# Substitutions in a minibinder against a DUF4304 protein

The target was a DUF4304 domain-containing protein from *Bacillus badius*, possibly a single domain of it. The site combined several strands with neighbouring loops and a helical segment, and the binder was a three-helix protein of 63 residues. All structures and outcomes here are model predictions, and none has been checked by experiment.

Target sequence: MDKKNFKESIHQSLLMQGFKKQRKFFIKEGVDTLVVIDLQKSNFSNSYYINYGFIIMQLHDNNKNVNLGNTDIKLRMRAFIEDKSMPEFDLDNDKLTEEILKFSLEKEYKENIEPSLDTKGLRNLFIKYSGLENSVSPEVRGILNIG

Starting binder: MTISEKIAELRKELEANGWSDEREKLKERVKELKAEVEAAGTPESPELAEELGYIAWRYLGID

Predicted structure:
């Protein structure tokens, strides 16, 4: 898949999902969470990673810099190719088409991002992904009432 | 232990104890492993560095 078409397809998909580009990041404001997405180029293959995270607005005063490093919950999107999920979007994989890219972005959005636009739905990620609670601070676990 | 094995062990410890009293020691272990990967300079080093960067970001909030 061509690099320019890859980046343009991601940009268009995220804009259609209501994200806005602010500097390097795509940001969407939910009810009481923020979603931050950043594209990372691999240094060893012609691949990209799509990293995202959630900021729980209650834990942060309103003037903090929004970036991927400051997210309270950190995840990586999967490329869904031939009934497998891959942590990388490999541009040299002939089966990574624009249609598969759009499908993968929509699946991640509908399953993980859209439900997590408020803290009630965000809690459900910790049911879905066993062990995720060990990657978040005690303050996050307290506010989400997950341990 | 190989570098790959050390990273796998560190990942397991971070998944279990990333927000424990050991957190600062775990950050130092990440720094040491990053230096070890760089010094080794093998064909696998870039992939190992990316894996190590991911677990550091996800569990320790560092780049």
């Amino acid at each position: 898949m061509d690099k320019k078409n890859f980046k343009e397809s991601i940009h268009q998909s995220l804009l259609m999902q209501g994200f806005k580009k602010q500097r390097k990041f795509f940001i969407k404001e939910g009810v009481d969470t923020l979603v931050v997405i950043d594209l990372q180029k691999s240094n060893f293959s012609n691949s990209y990673y799509i990293n995202y995270g959630f900021i729980i607005m209650q834990l942060h005063d309103n003037n903090k810099n929004v970036n991927l490093g400051n997210t309270d919950i950190k995840l990586r999107m999967r490329a869904f190719i031939e009934d497998k999920s891959m942590p990388e979007f490999d541009l040299d994989n002939d089966k990574l088409t624009e249609e598969i890219l759009k499908f993968s972005l929509e699946k991640e959005y509908k399953e993980n991002i859209e439900p997590s636009l408020d803290t009630k739905g965000l809690r459900n990620l910790f049911i879905k992904y066993s062990g995720l609670e060990n990657s978040v601070s005690p303050e996050v676990r307290g506010i989400l009432n997950i341990g | 232990m190989t570098i790959s094995e050390k990273i796998a062990e560190l990942r397991k410890e971070l998944e279990a104890n990333g927000w424990s009293d050991e957190r600062e020691k775990l950050k130092e272990r990440v720094k040491e492993l990053k230096a070890e990967v760089e010094a080794a300079g093998t064909p696998e080093s870039p992939e190992l560095a990316e894996e190590l960067g991911y677990i550091a970001w996800r569990y320790l909030g560092i780049d």

Initially, binder helix 3 ran from target F44, past R76 and L75, to S135. Binder helix 1 and the following loop met target residues N134 to P138. Each step was compared with the current lead, beginning with this design.

## Helices 1 and 3 and the W19 loop

Step 1 substituted E to V at position 47, E to A at 50 and Y to K at 54. In helix 3, E47 had rested on target F44, E50 had hydrogen-bonded to target S42, N43 and Y49, and Y54 had leaned on target R76. The set was predicted to be strongly deleterious, and no reliable complex emerged. Alanine cannot make side-chain hydrogen bonds, and lysine may have been repelled by R76.

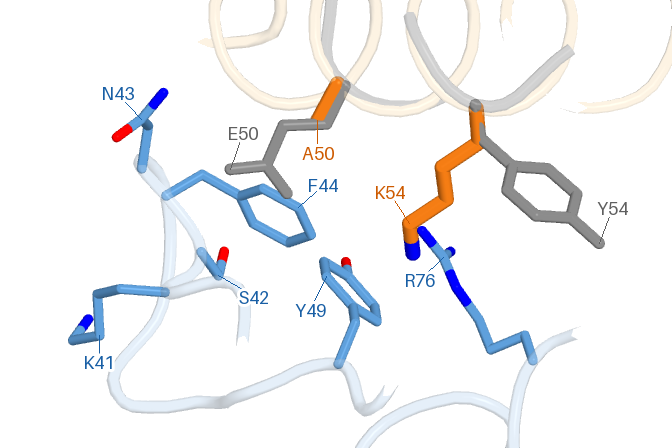
E50A and Y54K overlaid on the earlier pose near target S42, Y49 and R76, with old side chains gray, new ones orange and target residues blue. Throughout, dashed lines are the polar contacts of just the one model drawn; the text counts only contacts that most of the models share.

Step 2 changed P to Y at position 46, E to L at 47 and R to E at 58. P46 had grazed target F44, E47 had packed against it, and R58 had brushed target K74, L75, L132 and S135. Predicted affinity was far lower, with no dependable binding mode. A carboxylate may have suited the leucines poorly, although the substitutions could not be separated.

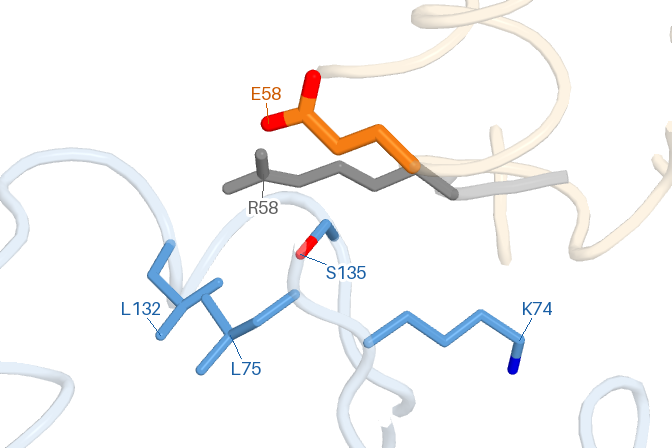
R58E beside target K74, L75, L132 and S135.

Step 3 replaced L with N at position 14, in helix 1, and Y with Q at 59, in helix 3. L14 had scarcely reached target N134, while Y59 had lain against target S135. The pair was predicted to be very harmful, leaving the binder's placement uncertain. Losing the aromatic surface or weakening the binder's own packing could have been responsible.

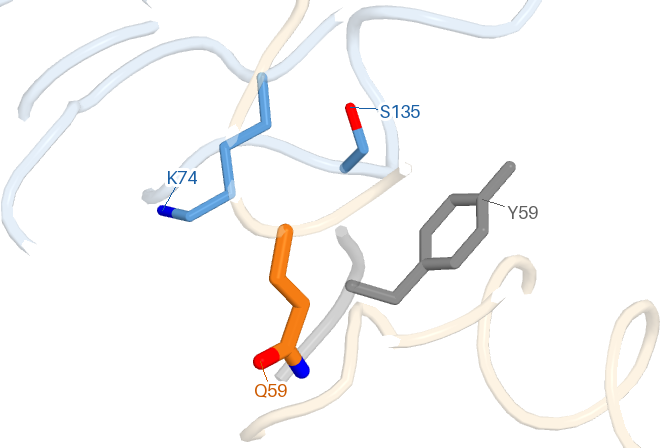
Y59Q superimposed on the earlier pose, with target K74 and S135.

Step 4 introduced P to F at position 46, E to K at 47 and E to S at 50. All three original residues had bordered target F44, with E50 also bonding to target S42, N43 and Y49. Predicted affinity fell sharply, and docking was unreliable. Serine was perhaps too short to replace the glutamate.

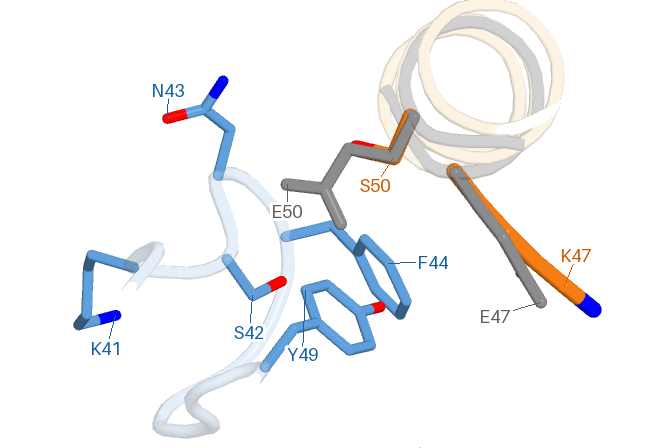
E50S and E47K overlaid on the earlier pose near target S42, F44 and Y49.

Step 5 exchanged L for F at position 14, at the fringe of target N134, and W for E at 19. Loop residue W19 had covered target V136, S137 and P138 and hydrogen-bonded to the V136 backbone. These substitutions were predicted to be highly deleterious. No credible pose remained, plausibly because glutamate cannot cover valine and proline as an indole does.

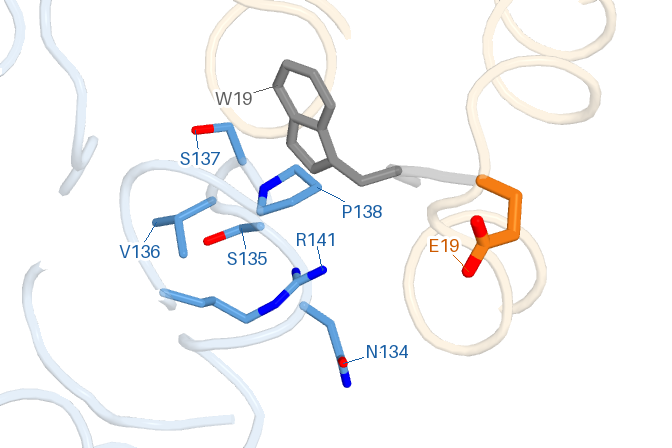
W19E placed on the earlier pose beside target V136, S137 and P138.

## Helices 2 and 3 and the C-terminus

Step 6 substituted K to F at position 34, in helix 2, and D to R at the C-terminal position 63. Neither original residue had consistently touched the target. The pair was predicted to be beneficial and became the current lead. F34 made no stable contact, but R63 formed a salt bridge with target D38 and packed on target L68, suggesting that a long, positive side chain suited this spot. The binder also shifted, bringing its V37 onto target F44 and moving its E50 from target S42 toward R76.

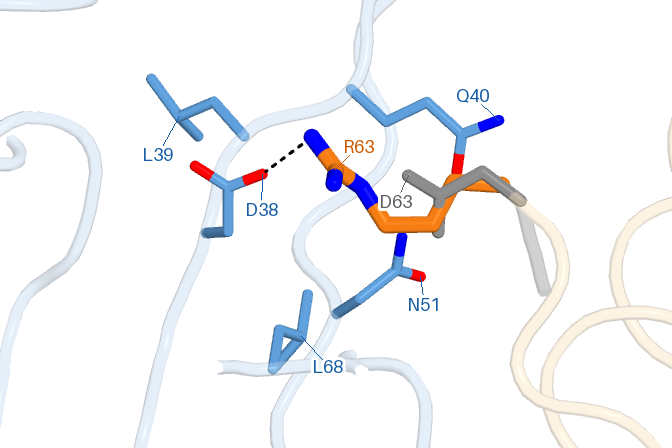
D63R near target D38, Q40 and L68, with the old binder overlaid on the new pose.

Step 7 changed E to K at position 38, in helix 2, and R to E at 58. E38 had skimmed target F44, whereas R58 now packed on target L132 and hydrogen-bonded to target S135 and the G131 backbone. Predicted affinity was much lower, and the complex was poorly defined. As in step 2, glutamate may have been ill suited to this partly nonpolar patch.

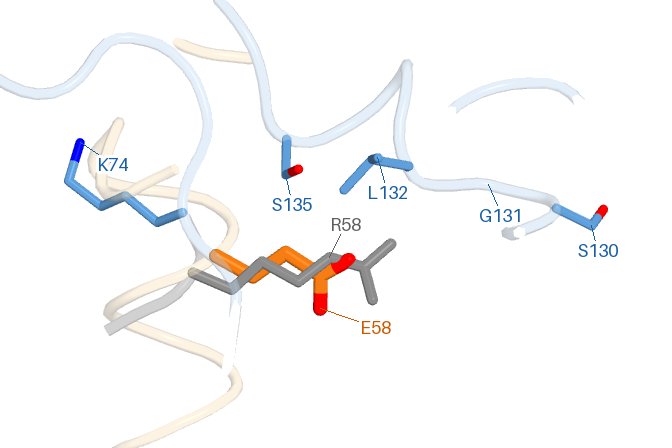
R58E overlaid on the earlier pose near target G131, L132 and S135.

Step 8 made substitutions of Y to F at position 54, W to T at 57 and Y to L at 59. Y54 had contacted target L75 and R76, and Y59 target N134 and S135. W57 had packed among target N51, L68 and K74 while bonding to the L75 backbone. The combination was predicted to be severely harmful and yielded no trustworthy pose. Threonine probably left much of the tryptophan's space empty.

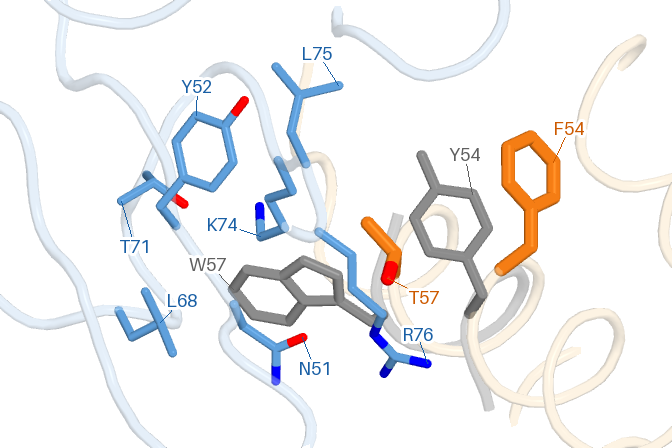
W57T and Y54F on the earlier pose, among target N51, L68, K74, L75 and R76.

Step 9 substituted D to K at position 21, E to D at 50 and R to I at 58. Loop residue D21 had lacked a stable contact, E50 had formed a salt bridge with target R76, and R58 had bonded to target G131 and S135. Predicted affinity was far higher, making this the current lead. K21 stayed clear of the target. D50 hydrogen-bonded to target Y49, despite lying near the like charge of target E88, and I58 packed on target L75. The backbones of binder E15, A16 and W19 also gained hydrogen bonds to target N134. Shorter side chains at 50 and 58 may have allowed closer seating, but no substitution was tested alone.

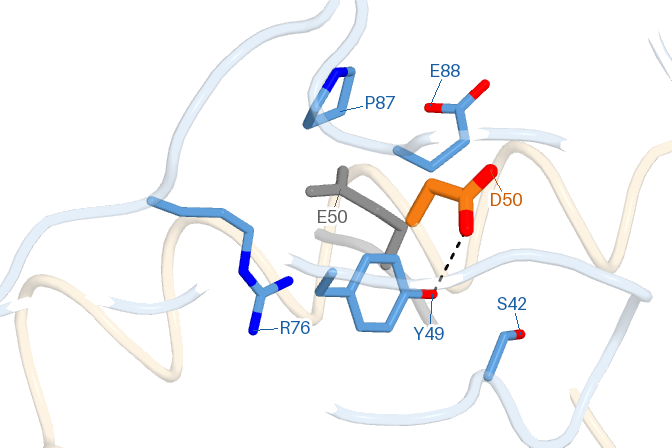
E50D among target Y49, R76, P87 and E88.

Step 10 changed A to K at position 16, V to A at 37 and R to L at 63. A16 had made a backbone hydrogen bond to target N134, V37 had touched target F44, and R63 now rested on target Q40 and L68. The set was predicted to be strongly deleterious. K16 and A37 lost steady contact, and L63 retained only Q40. Reduced packing on F44 and L68 was a plausible cause.

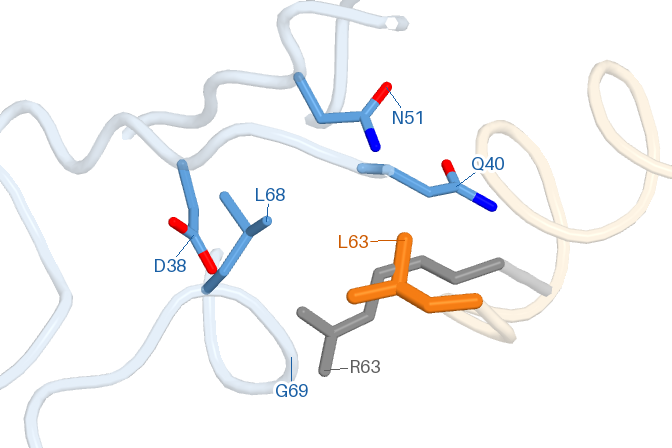
R63L near target D38, Q40 and L68.

Step 11 replaced F with Y at position 34, at the edge of target F44, and W with Y at 57, which had packed from target N51 to R76. Predicted affinity was lower. Y34 made no steady contact. Y57 bonded to the backbones of target Y52 and L75 but lost packing on L75 and R76. The binder shifted and gave up its backbone bonds to target N134, suggesting that the smaller ring seated it differently.

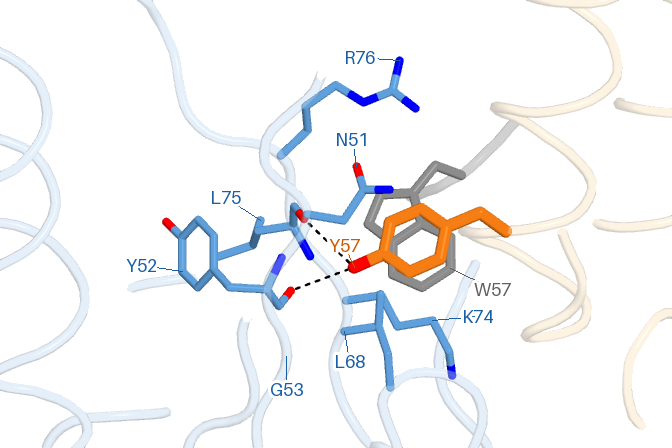
W57Y among target N51, Y52, L68, K74 and L75.

## The surfaces around target R78, L75 and F44

Step 12 substituted L to Y at position 26, a helix 2 residue without steady target contact, and Y to E at 54, which had packed on target R76, R78 and P87. The pair was predicted to be helpful and was carried forward as the current lead. Y26 remained off the interface. E54 formed a salt bridge with R78 and still touched P87, while binder Y59 gained a bond to the target G131 backbone. Charge complementarity with the arginines was the likeliest explanation.

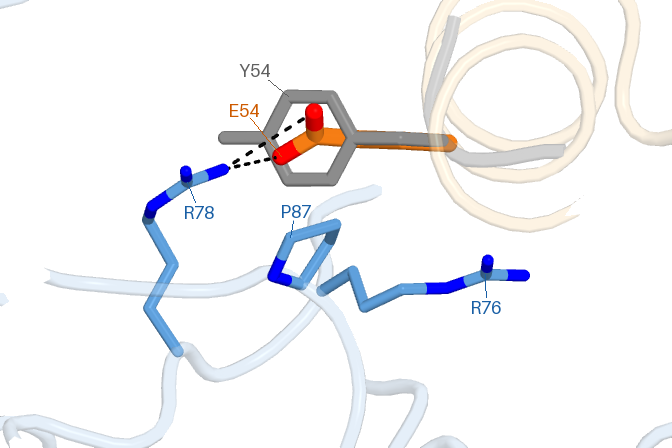
Y54E beside target R76, R78 and P87.

Step 13 changed E to K at position 15, whose backbone had bonded to target N134, and I to T at 58, which had lain on target L75. The result was predicted to be neutral, so the current lead was kept. K15 preserved the bond and touched target G131, while T58 bonded to the target K74 backbone. That polar contact may have offset lost packing.

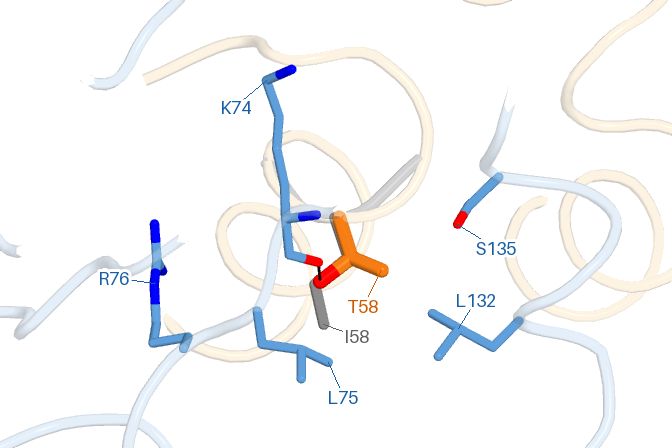
I58T near target K74 and L75.

Step 14 exchanged P for F at position 46 and G for S at loop position 61. P46 had packed on target F44 and S45, and G61 had just reached target K74. The substitutions were predicted to be harmless but brought no gain and were not retained. F46 touched only F44, and S61 rested against K74, apparently an even trade.

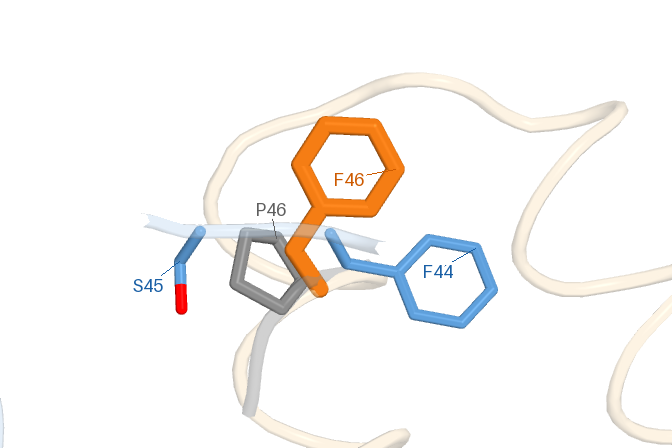
P46F beside target F44 and S45.

Step 15 introduced E to I at position 38, against target F44, and E to G at 54, the partner of target R78. Predicted affinity dropped steeply. I38 still packed on F44, although binder P46 no longer did, and G54 only grazed target R76. Glycine removed the salt bridge and may also have loosened helix 3.

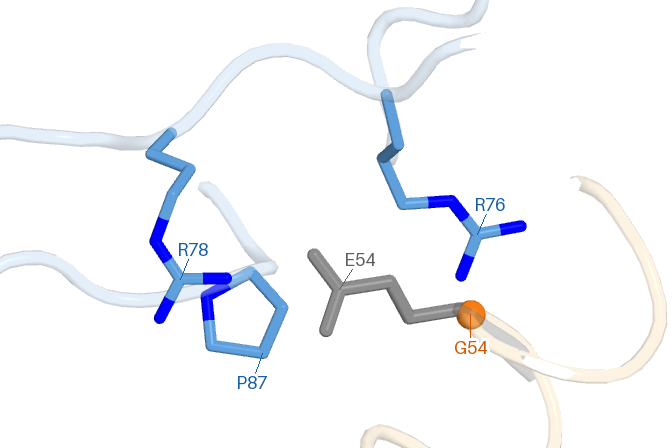
E54G near target R76, R78 and P87.

## The N134 edge and the middle of helix 3

Step 16 substituted A to Y at position 16, D to Q at 50 and W to E at 57. A16 had bonded to target N134, D50 to target Y49, and W57 to the target L75 backbone. The set was predicted to be very harmful, and no convincing complex formed. Glutamate probably could not replace the indole's broad packing, even beside target K74 and R76.

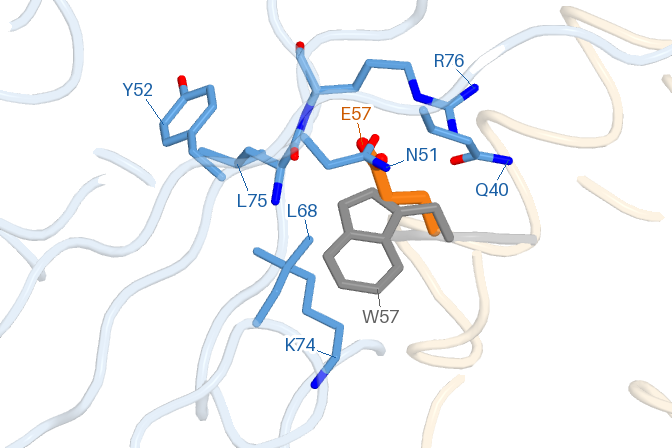
W57E overlaid on the earlier pose among target N51, L68, K74, L75 and R76.

Step 17 changed A to K at position 16, K to P at 21 and V to L at 37. A16 had bonded to target N134, K21 had lain off the interface, and V37 had contacted target F44. Predicted affinity was about the same, and the current lead stood. The contact pattern was preserved, presumably because the N134 bond used the backbone and leucine still reached F44. This made K16 a less likely cause of the loss in step 10.

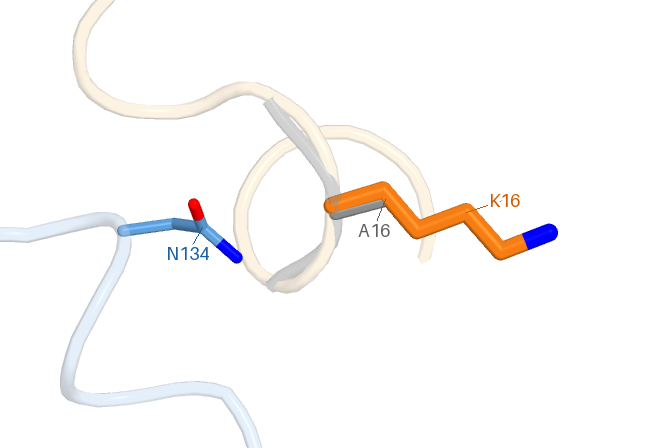
A16K beside target N134.

Step 18 replaced E with N at position 15, A with R at 49 and W with D at 57. E15 had bonded to target N134, A49 had sat against target F44, and W57 had filled the space by target L68 and K74. The combination was predicted to be highly deleterious, without a reliable pose. Aspartate offered little packing surface, and arginine may have crowded F44.

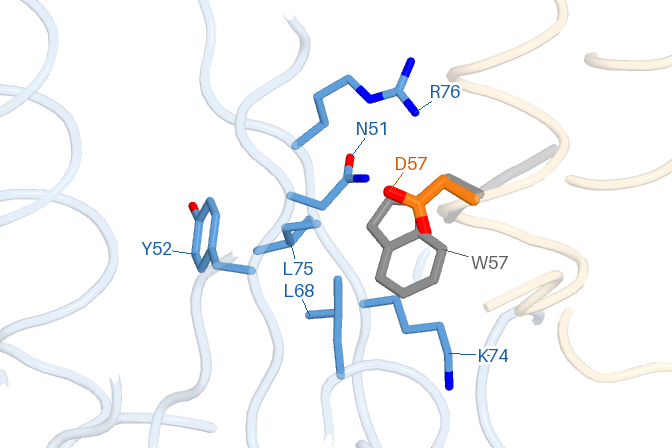
W57D on the earlier pose among target N51, L68, K74, L75 and R76.

Step 19 substituted E to Q at position 54, which had paired with target R78, and I to L at 58, which had touched target L75. Though conservative, the pair gave far lower predicted affinity. Q54 kept its contact with target P87 but lost the salt bridge, while L58 still packed on L75. This pointed to the missing charge, although leucine's different shape could have contributed.

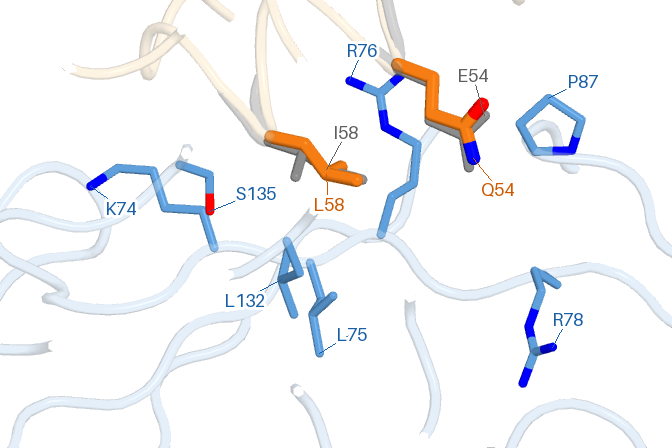
I58L and E54Q near target L75, R78 and P87.

## The interface as a whole

The best design came from step 12, with a confidently modelled interface and far higher predicted affinity than the start. It carried D to K at position 21, L to Y at 26, K to F at 34, E to D at 50, Y to E at 54, R to I at 58 and D to R at 63.

Final binder: MTISEKIAELRKELEANGWSKEREKYKERVKELFAEVEAAGTPESPELADELGEIAWIYLGIR

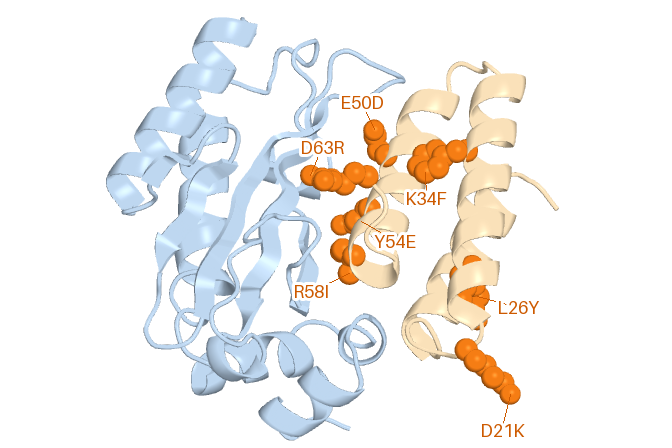
The final complex, with the target pale blue, the binder pale orange and side chains that differ from the start as orange spheres.

Because substitutions came in groups, individual preferences remained inferences. The predictions favored an interface carried by helix 3: tryptophan at 57 among target N51, L68, K74 and R76, glutamate at 54 opposite target R78, and aspartate at 50 beside target Y49. A β-branched isoleucine or threonine suited position 58, near target L75. At the edges, they favored aromatic W19 over target V136 to P138, tyrosine at 59 by target S135, arginine at 63 against target Q40 and L68, and valine or leucine at 37 on target F44. Positions 15 and 16 held target N134 through their backbones and tolerated lysine.

The predictions argued against replacing W19 or W57, placing glutamate at 58, shortening the side chains at 37 and 63, or removing the negative charge at 50 or 54.